# Designing a nanobody against a DUF6197 family protein

The target is a DUF6197 family protein from Mycobacterium marinum, and the sequence used here may represent just one domain of it.

Target sequence: MSENTAADVLQALSLAREFLGRQPELPKGEAFKWINHWPCLCIVAAITAVSPTSRIRDGALDATRRALPRRFSRIEDYNDQATISEARELLQRAKDHALAVRVA

Starting nanobody (VHH) sequence: QVQLVESGGGLVQAGGSLRLSCTASGRTDNIALMAWFRQAPGKEREFLATVIGVDGLTYYMDSVKGRFTISRDKGKNTVYLQMDSLKPEDTAVYYCTALRYAPEPTEYWGQGTQVTVSS

This is the structural model for those sequences.
């Protein structure tokens, strides 16, 4: 991953983390829910919404997938069990994984 | 910083169609989603449909699914709401909204366009 692409992936993960922090809950079994007059996005949809290109989105999703606890293979399955706080922690771990790939 | 201008509203007979447009101008980079809402007299504003992100992921409320279609032009600054099989209960002011995700999440709203469906 080029340095510019890696930086953009890190930024997308940071923006998704901030976006999730402003919503009251994660949608379960769907990517989008309108709750209390606020757009609520699942983890995958939040990353998609703040990623400027498909390449950056895919990089951010890859990093997030690699950061999942071992019992989960899909972000969507984790999303349906997670709180907002747990989802934000996942995205922070995804940033750490993305940084480790750059260094390696 | 973002200005949204809706157009295309008007009077239409039940069963008819209208196409609403919403054009974003100003600081249009970093828009996370664009969406359509409506507000009927004496009722709360309700969400209808949204288009999200670079891939144009769409979501619809069940009440309009199959009748309304949200779409976006190539420039990604104009969204449309194609409304088919209109019913008198679709009468409302229709609003366009956009959510920018950076530098901080900010919600922008248009002034609205009236849609009136006669029986």
């Amino acid at each position: 991953m080029s340095e510019n692409t890696a930086a953009d992936v890190l930024q997308a993960l940071s923006l998704a983390r901030e976006f999730l922090g402003r919503q009251p809950e994660l949608p379960k079994g769907e990517a989008f829910k309108w709750i209390n007059h606020w757009p609520c996005l699942c983890i995958v949809a939040a990353i998609t919404a703040v990623s400027p290109t498909s390449r950056i989105r895919d990089g951010a999703l890859d990093a997030t997938r690699r950061a999942l606890p071992r019992r989960f293979s899909r972000i969507e399955d984790y999303n349906d069990q997670a709180t907002i706080s747990e989802a934000r922690e996942l995205l922070q771990r995804a940033k750490d994984h993305a940084l480790a790939v750059r260094v390696a | 910083q973002v200005q949204l201008v809706e157009s295309g509203g008007g009077l239409v007979q039940a069963g008819g169609s209208l196409r609403l447009s919403c054009t974003a101008s100003g600081r249009t980079d970093n828009i996370a989603l664009m969406a359509w809402f409506r507000q009927a007299p004496g009722k709360e504003r309700e969400f209808l449909a949204t288009v999200i992100g670079v891939d144009g992921l769409t979501y619809y409320m069940d009440s309009v699914k199959g009748r309304f279609t949200i779409s976006r032009d190539k420039g990604k600054n104009t969204v449309y709401l194609q409304m088919d099989s209109l019913k008198p209960e679709d009468t409302a002011v229709y609003y366009c909204t956009a959510l920018r995700y950076a530098p901080e999440p900010t919600e922008y709203w248009g002034q609205g366009t009236q849609v009136t469906v006669s029986s």

Residues are numbered sequentially along each chain, not by an antibody scheme. The site on the target includes helical residues such as Phe19, Arg22, Ala49 and Arg57, strand residues such as Phe32, Trp34 and Trp38, and loop residues such as Glu30 and Pro52.

All structures and outcomes described here are model predictions, and none comes from an experiment. Each variant is made from the baseline, the best design so far, and compared with it. Mutations are always in the binder.

## Gly53Ser+Ala102Ser

Q: Judge the Gly53Ser+Ala102Ser variant: does predicted binding to the target drop?

A: Yes, it drops. In the baseline, Gly53 in CDR2 grazes target Thr48 and Ala49, while Ala102 in CDR3 has no consistent partner. The variant cannot be placed reliably on the target, so contacts cannot tell us which serine is responsible. The starting design remains the baseline.

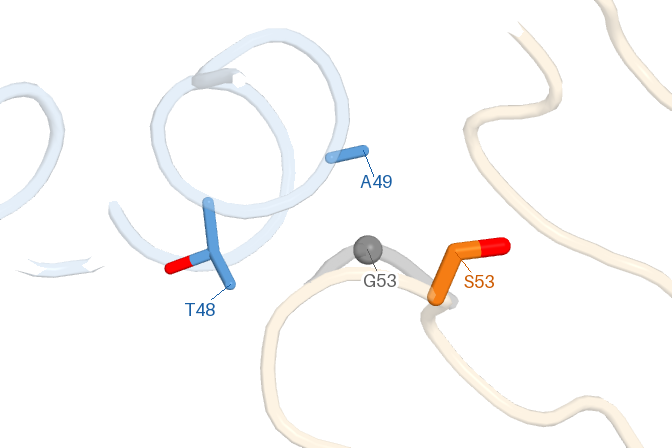
Gly53Ser beside target Thr48 and Ala49, with the old residue in gray, the new one in orange and target residues in blue. The close-ups each come from a single predicted structure, whose polar contacts are dashed; the text follows the consensus of the predictions, so the two can differ.

## Val54Ile

Q: Is this binder improved by Val54Ile?

A: It appears not; predicted binding hardly changes. Val54 in CDR2 rests against target Pro52 and Thr53. The longer isoleucine also reaches target Ser54, but binder Asp55 loses its hydrogen bond to that serine. Gain and loss may cancel, and valine stays.

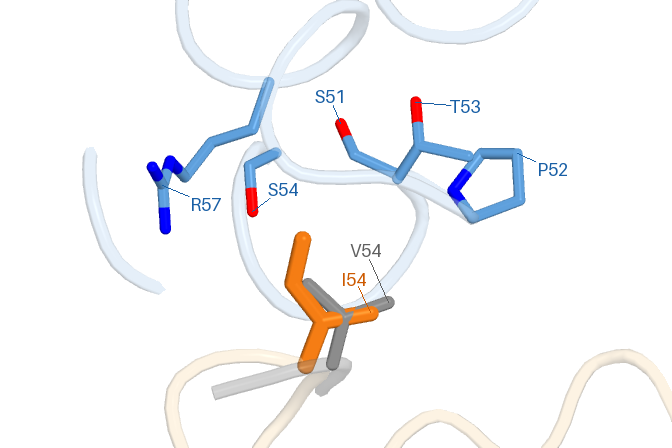
Val54Ile with target Pro52, Thr53 and Ser54.

## Glu107Pro

Q: Indicate whether Glu107Pro raises, lowers, or preserves predicted binding to the target.

A: Raises it. Glu107 in CDR3 only brushes target His37, whereas proline lies against target Trp38. Nearby, binder Glu104 gains a salt bridge with target Arg22, and binder Pro105 meets target Phe19. Proline offers a nonpolar ring and restricts the backbone, so it may settle this part of the loop against the aromatic surface. Glu107Pro joins the baseline.

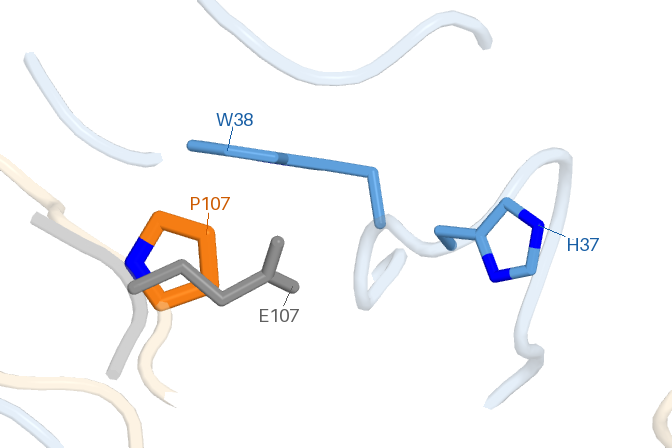
Glu107Pro with target His37 and Trp38.

## Leu99Phe

Q: Judge the Leu99Phe variant: does modelled binding drop?

A: No, it climbs. Leu99 in CDR3 contacts target Phe19 and Pro39, and phenylalanine keeps both while adding Trp38. Its broad ring probably fills this aromatic patch more fully. Elsewhere, binder Pro107 leaves target Trp38, and binder Tyr59 trades contact with target Ala31 for a hydrogen bond to target Glu30. Leu99Phe is carried forward.

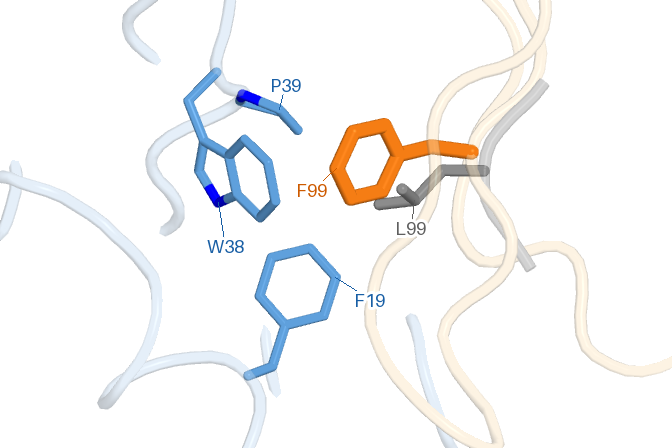
Leu99Phe among target Phe19, Trp38 and Pro39.

## Gly53Thr+Asp55Gln

Q: Is this binder improved by Gly53Thr+Asp55Gln?

A: It appears not; predicted binding worsens. Asp55 in CDR2 has a hydrogen bond to target Ser54 and a salt bridge with target Arg57. Glutamine gives up the charge but hydrogen-bonds to both and to the backbone of target Ser51. Binder Thr53 finds no lasting contact, and binder Tyr59 loses its bond to target Glu30. The new hydrogen bonds bring no net benefit, though neither mutation can be blamed alone. Both are discarded.

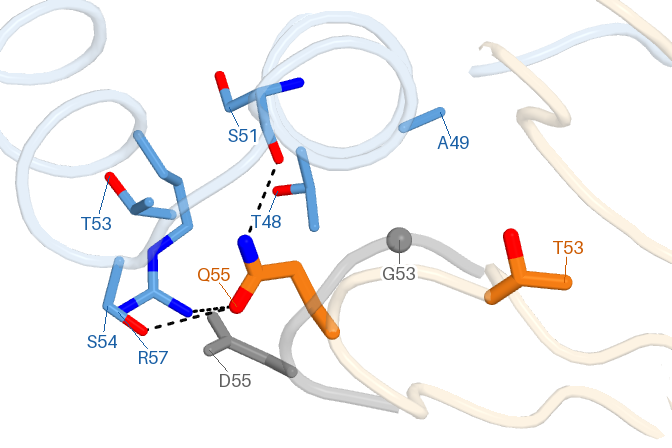
Gly53Thr+Asp55Gln with target Thr48, Ser51, Ser54 and Arg57.

## Ala32Leu+Tyr101Ile

Q: Indicate whether Ala32Leu+Tyr101Ile raises, lowers, or preserves computed binding.

A: Lowers it sharply. In CDR1, Leu32 keeps alanine's contact with target Ala49 and adds Phe19. In CDR3, Tyr101 spans target Leu15, Phe19, Ala49 and Val50, but isoleucine reaches only Phe19 and Val50. Poorer coverage of this hydrophobic surface is a plausible cause, although the bulk of leucine could also matter. The baseline is unchanged.

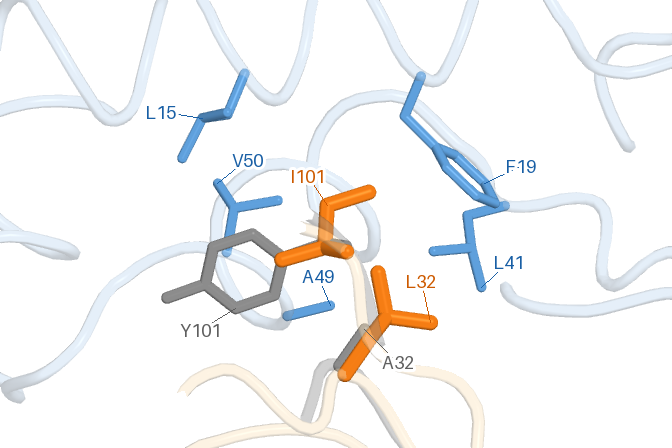
Ala32Leu+Tyr101Ile with target Leu15, Phe19, Ala49 and Val50.

## Gly53Asn

Q: Judge the Gly53Asn variant: is binding expected to drop?

A: Yes, it is expected to drop. Where glycine only skims the target, asparagine sits against target Ala49 and hydrogen-bonds to the backbone of Ala49 and Ser51. Binder Ile52 also reaches target Thr48. These gains do not explain the result. Perhaps CDR2 needs a backbone shape that glycine adopts more easily. Gly53 stays.

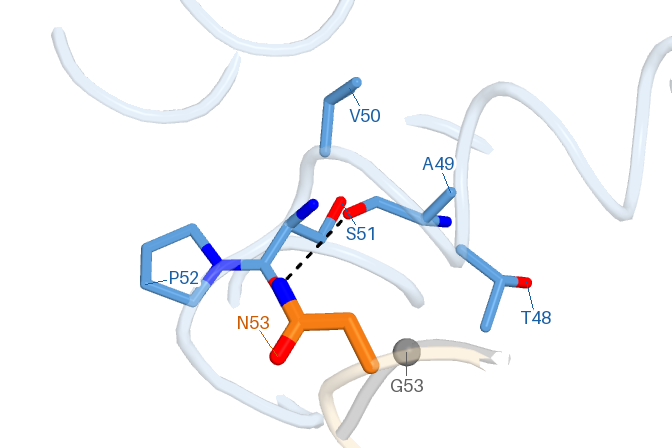
Gly53Asn with target Thr48, Ala49 and Ser51.

## Thr50Pro+Val54Tyr

Q: Is this binder improved by Thr50Pro+Val54Tyr?

A: It appears not; modelled binding is far weaker. Both positions keep their partners: target Phe32 for position 50, and target Pro52 and Thr53 for position 54. Despite some new packing nearby, binder Tyr59 loses target Glu30 and Phe32, and binder Asp55 loses its bond to target Ser54. Proline's constrained backbone or tyrosine's bulk may distort CDR2. Neither mutation is kept.

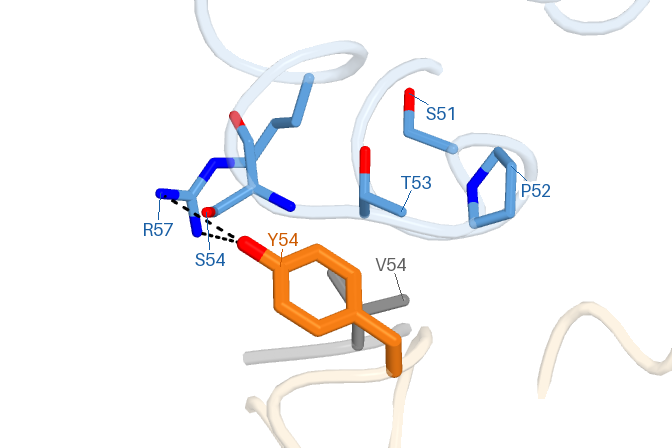
Val54Tyr with target Pro52, Thr53 and Ser54.

## Tyr59Trp

Q: Indicate whether Tyr59Trp raises, lowers, or preserves predicted binding.

A: Lowers it. Tyr59 in CDR2 leans on target Phe32 and hydrogen-bonds to target Glu30. Tryptophan retains only the packing. Its larger ring system may be a poor fit beside an acidic residue, with nothing to offset the missing bond. The baseline stands.

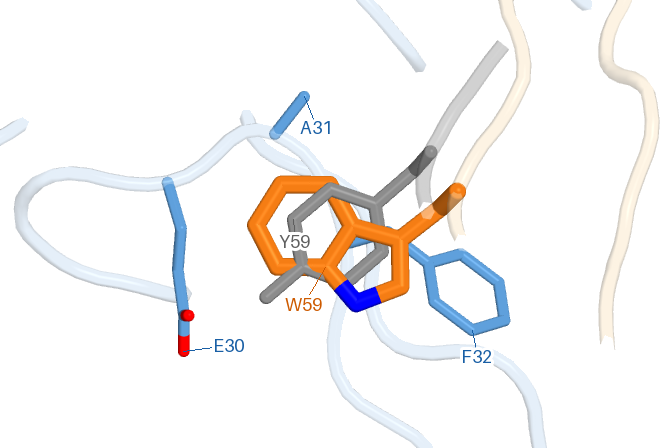
Tyr59Trp with target Glu30, Ala31 and Phe32.

## Gly53Leu

Q: Judge the Gly53Leu variant: does computed binding drop?

A: Yes, it drops. Leucine loses glycine's light touch on target Thr48 and Ala49 and finds no stable partner. Some packing appears elsewhere, but the hydrogen bonds from binder Asp55 to target Ser54 and from binder Tyr59 to target Glu30 disappear. Polar asparagine and nonpolar leucine each do harm alone, which suggests that glycine's small size or flexibility matters. Glycine is retained.

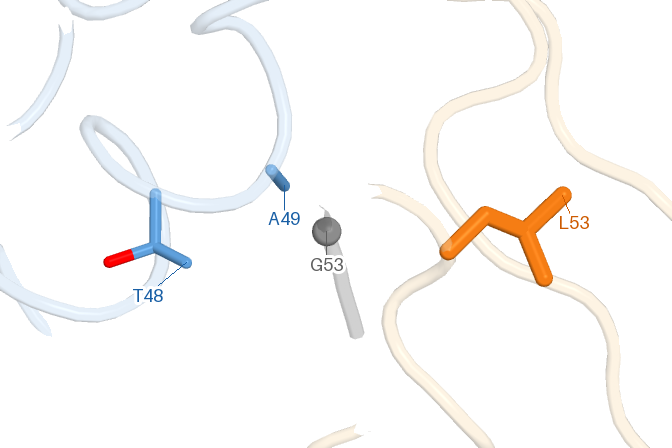
Gly53Leu with target Thr48 and Ala49.

## Asp55Gly+Tyr59Lys

Q: Is this binder improved by Asp55Gly+Tyr59Lys?

A: It appears so; predicted binding strengthens. Lysine turns tyrosine's hydrogen bond with target Glu30 into a salt bridge and still lies against target Phe32. A hydrocarbon stem with a positive tip plausibly suits this pairing of aromatic and acidic residues.

Gly55 gives up aspartate's bonds to target Ser54 and Arg57, so those are evidently dispensable in this combination. Binder Leu33 and Leu57 gain target Phe32 and Ala45, respectively, while binder Glu104 loses its salt bridge with target Arg22. The credit cannot be divided, and both mutations enter the baseline.

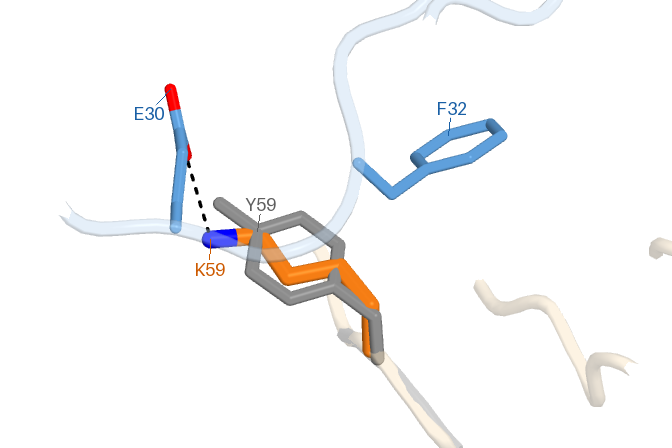
Tyr59Lys with target Glu30 and Phe32.

## Ile52Asp

Q: Indicate whether Ile52Asp raises, lowers, or preserves modelled binding.

A: Lowers it greatly. Ile52 in CDR2 makes nonpolar contact with target Phe32 and Ala49. The variant yields no trustworthy arrangement of the complex, so its contacts are unknown. A likely reason for the loss is the cost of taking a charged group out of water and placing it against side chains that cannot pair with it. Isoleucine stays.

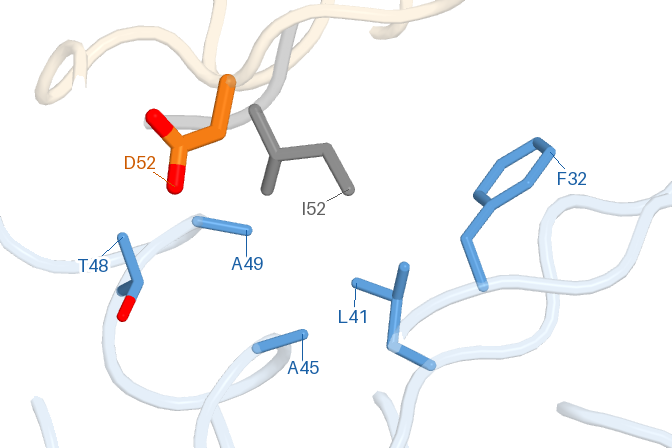
Ile52Asp laid onto the baseline's pose, with target Phe32, Leu41, Ala45 and Ala49.

## Tyr101Arg

Q: Judge the Tyr101Arg variant: does predicted binding drop?

A: Yes, steeply. In this baseline, Tyr101 covers target Leu15, Phe19 and Val50 and hydrogen-bonds to the Val50 backbone. Arginine keeps only the packing against Val50. Although long, a flexible, charged side chain seems a poor substitute for an aromatic ring on this hydrophobic patch. The mutation is discarded.

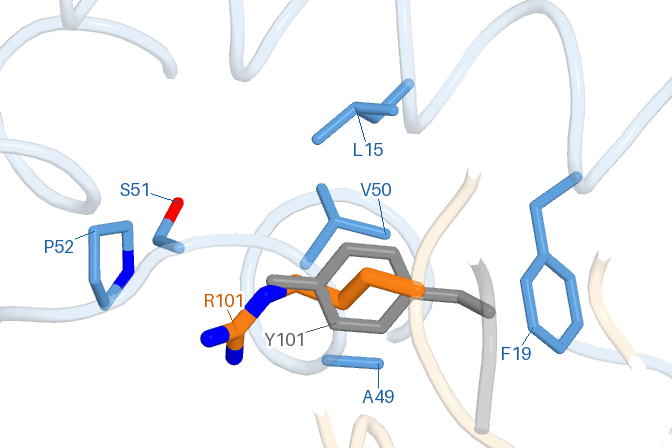
Tyr101Arg with target Leu15, Phe19 and Val50.

## Glu104Met+Pro105Lys

Q: Is this binder improved by Glu104Met+Pro105Lys?

A: It appears so; computed binding rises. Glu104 in CDR3 now makes only glancing contact with target Arg22, whereas methionine lies against target Glu18, Phe19 and Arg22. Pro105 contacts target Arg22 and Trp38, but lysine merely brushes Trp38.

Elsewhere, binder Lys59 gains a hydrogen bond to the backbone of target Phe32, binder Pro107 reaches target Trp34, and binder Tyr101 leaves target Phe19. Methionine's wider packing may drive the gain, but it is not tested alone. Both mutations are carried forward.

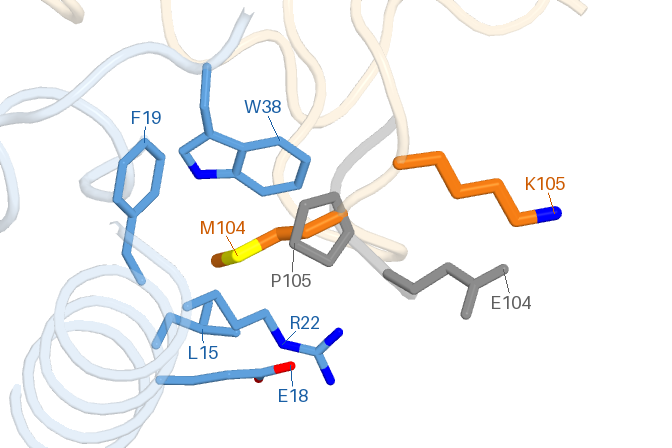
Glu104Met+Pro105Lys with target Glu18, Phe19, Arg22 and Trp38.

## Gly55Ala+Tyr101Thr

Q: Indicate whether Gly55Ala+Tyr101Thr raises, lowers, or preserves expected binding.

A: Lowers it. Ala55 meets target Arg57 more fully than glycine does. Thr101 touches target Phe19 but abandons tyrosine's partners, target Leu15 and Val50. The loss of the ring is the likelier cause, given the other mutations at binder position 101, but alanine may contribute. Neither is adopted.

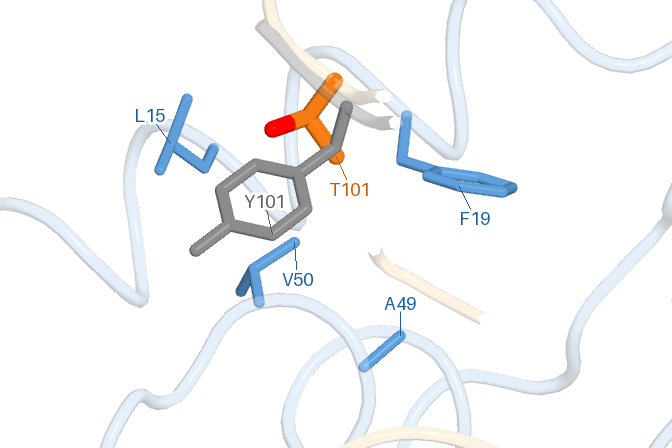
Tyr101Thr with target Leu15, Phe19 and Val50.

## Val54Gln+Lys59Asn

Q: Judge the Val54Gln+Lys59Asn variant: does modelled binding drop?

A: No, it holds roughly steady. Val54 rests on target Pro52 and Thr53, and its backbone hydrogen-bonds to target Arg57. Glutamine only grazes target Ser51 and Pro52. Asn59 stays against target Phe32 but loses lysine's hydrogen bond there and its salt bridge with target Glu30. The contacts do not explain why these losses cost so little, and they caution against treating that salt bridge as essential. The baseline is kept.

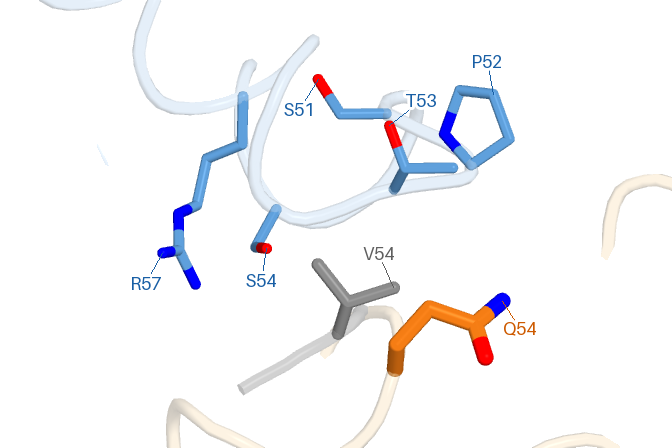
Val54Gln with target Ser51, Pro52, Thr53 and Arg57.

## Lys59Leu+Phe99Ser

Q: Is this binder improved by Lys59Leu+Phe99Ser?

A: It appears not; predicted binding becomes much worse. Leu59 keeps contact with target Phe32 but none of lysine's polar bonds. Ser99 retains target Trp38 while losing Phe19 and Pro39. The nanobody also shifts on the site, with binder Leu33 and Thr50 leaving target Phe32. Since the previous variant tolerates losing lysine, removal of the Phe99 ring is the stronger suspect, though this pair cannot prove it. Both mutations are discarded.

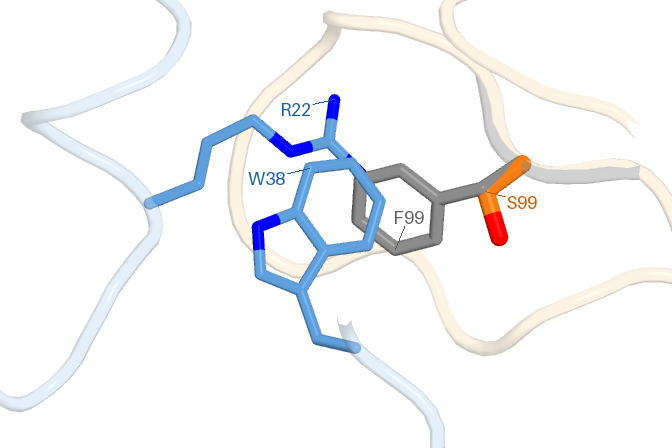
Phe99Ser with target Arg22 and Trp38, with the baseline binder laid onto the new pose.

## The final design

The best design carries Asp55Gly+Tyr59Lys+Leu99Phe+Glu104Met+Pro105Lys+Glu107Pro. It is predicted to bind far better than the starting nanobody, and its interface is modelled with confidence.

Final sequence: QVQLVESGGGLVQAGGSLRLSCTASGRTDNIALMAWFRQAPGKEREFLATVIGVGGLTKYMDSVKGRFTISRDKGKNTVYLQMDSLKPEDTAVYYCTAFRYAPMKTPYWGQGTQVTVSS

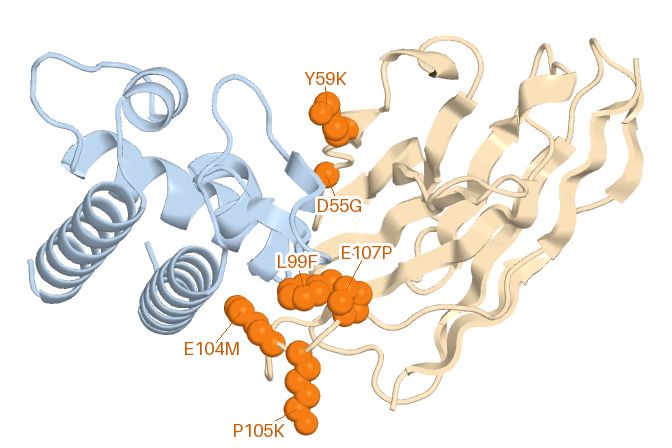
The whole final complex, with the target in pale blue, the binder in pale orange and side chains that differ from the start as orange spheres.

## What this target wants from a binder

The predictions favor broad nonpolar coverage by CDR3. An aromatic ring at binder position 99 spans target Phe19, Trp38 and Pro39, while tyrosine at 101 covers target Leu15 and Val50. Proline is favored at 107, where it joins binder framework residues Phe37 and Trp109 around target Trp34. Binder Met104, introduced together with Lys105, extends the coverage to target Glu18 and Arg22.

In CDR2, they favor hydrophobic Ile52 against target Phe32, Ala45 and Ala49, followed by glycine at 53. Binder Leu33, Phe47 and Thr50 also gather around target Phe32. Binder Gly55 and Lys59 are favored as a pair, with lysine reaching target Glu30. There is some latitude here: isoleucine at 54 is tolerated, as is glutamine at 54 together with asparagine at 59.

The predictions argue against a negative charge at binder position 52, added side chains at 53, tryptophan at 59, the Thr50Pro+Val54Tyr combination, and giving up the rings at 99 or 101. At this site, they tend to reward well-fitted hydrophobic packing more consistently than additional hydrogen bonds.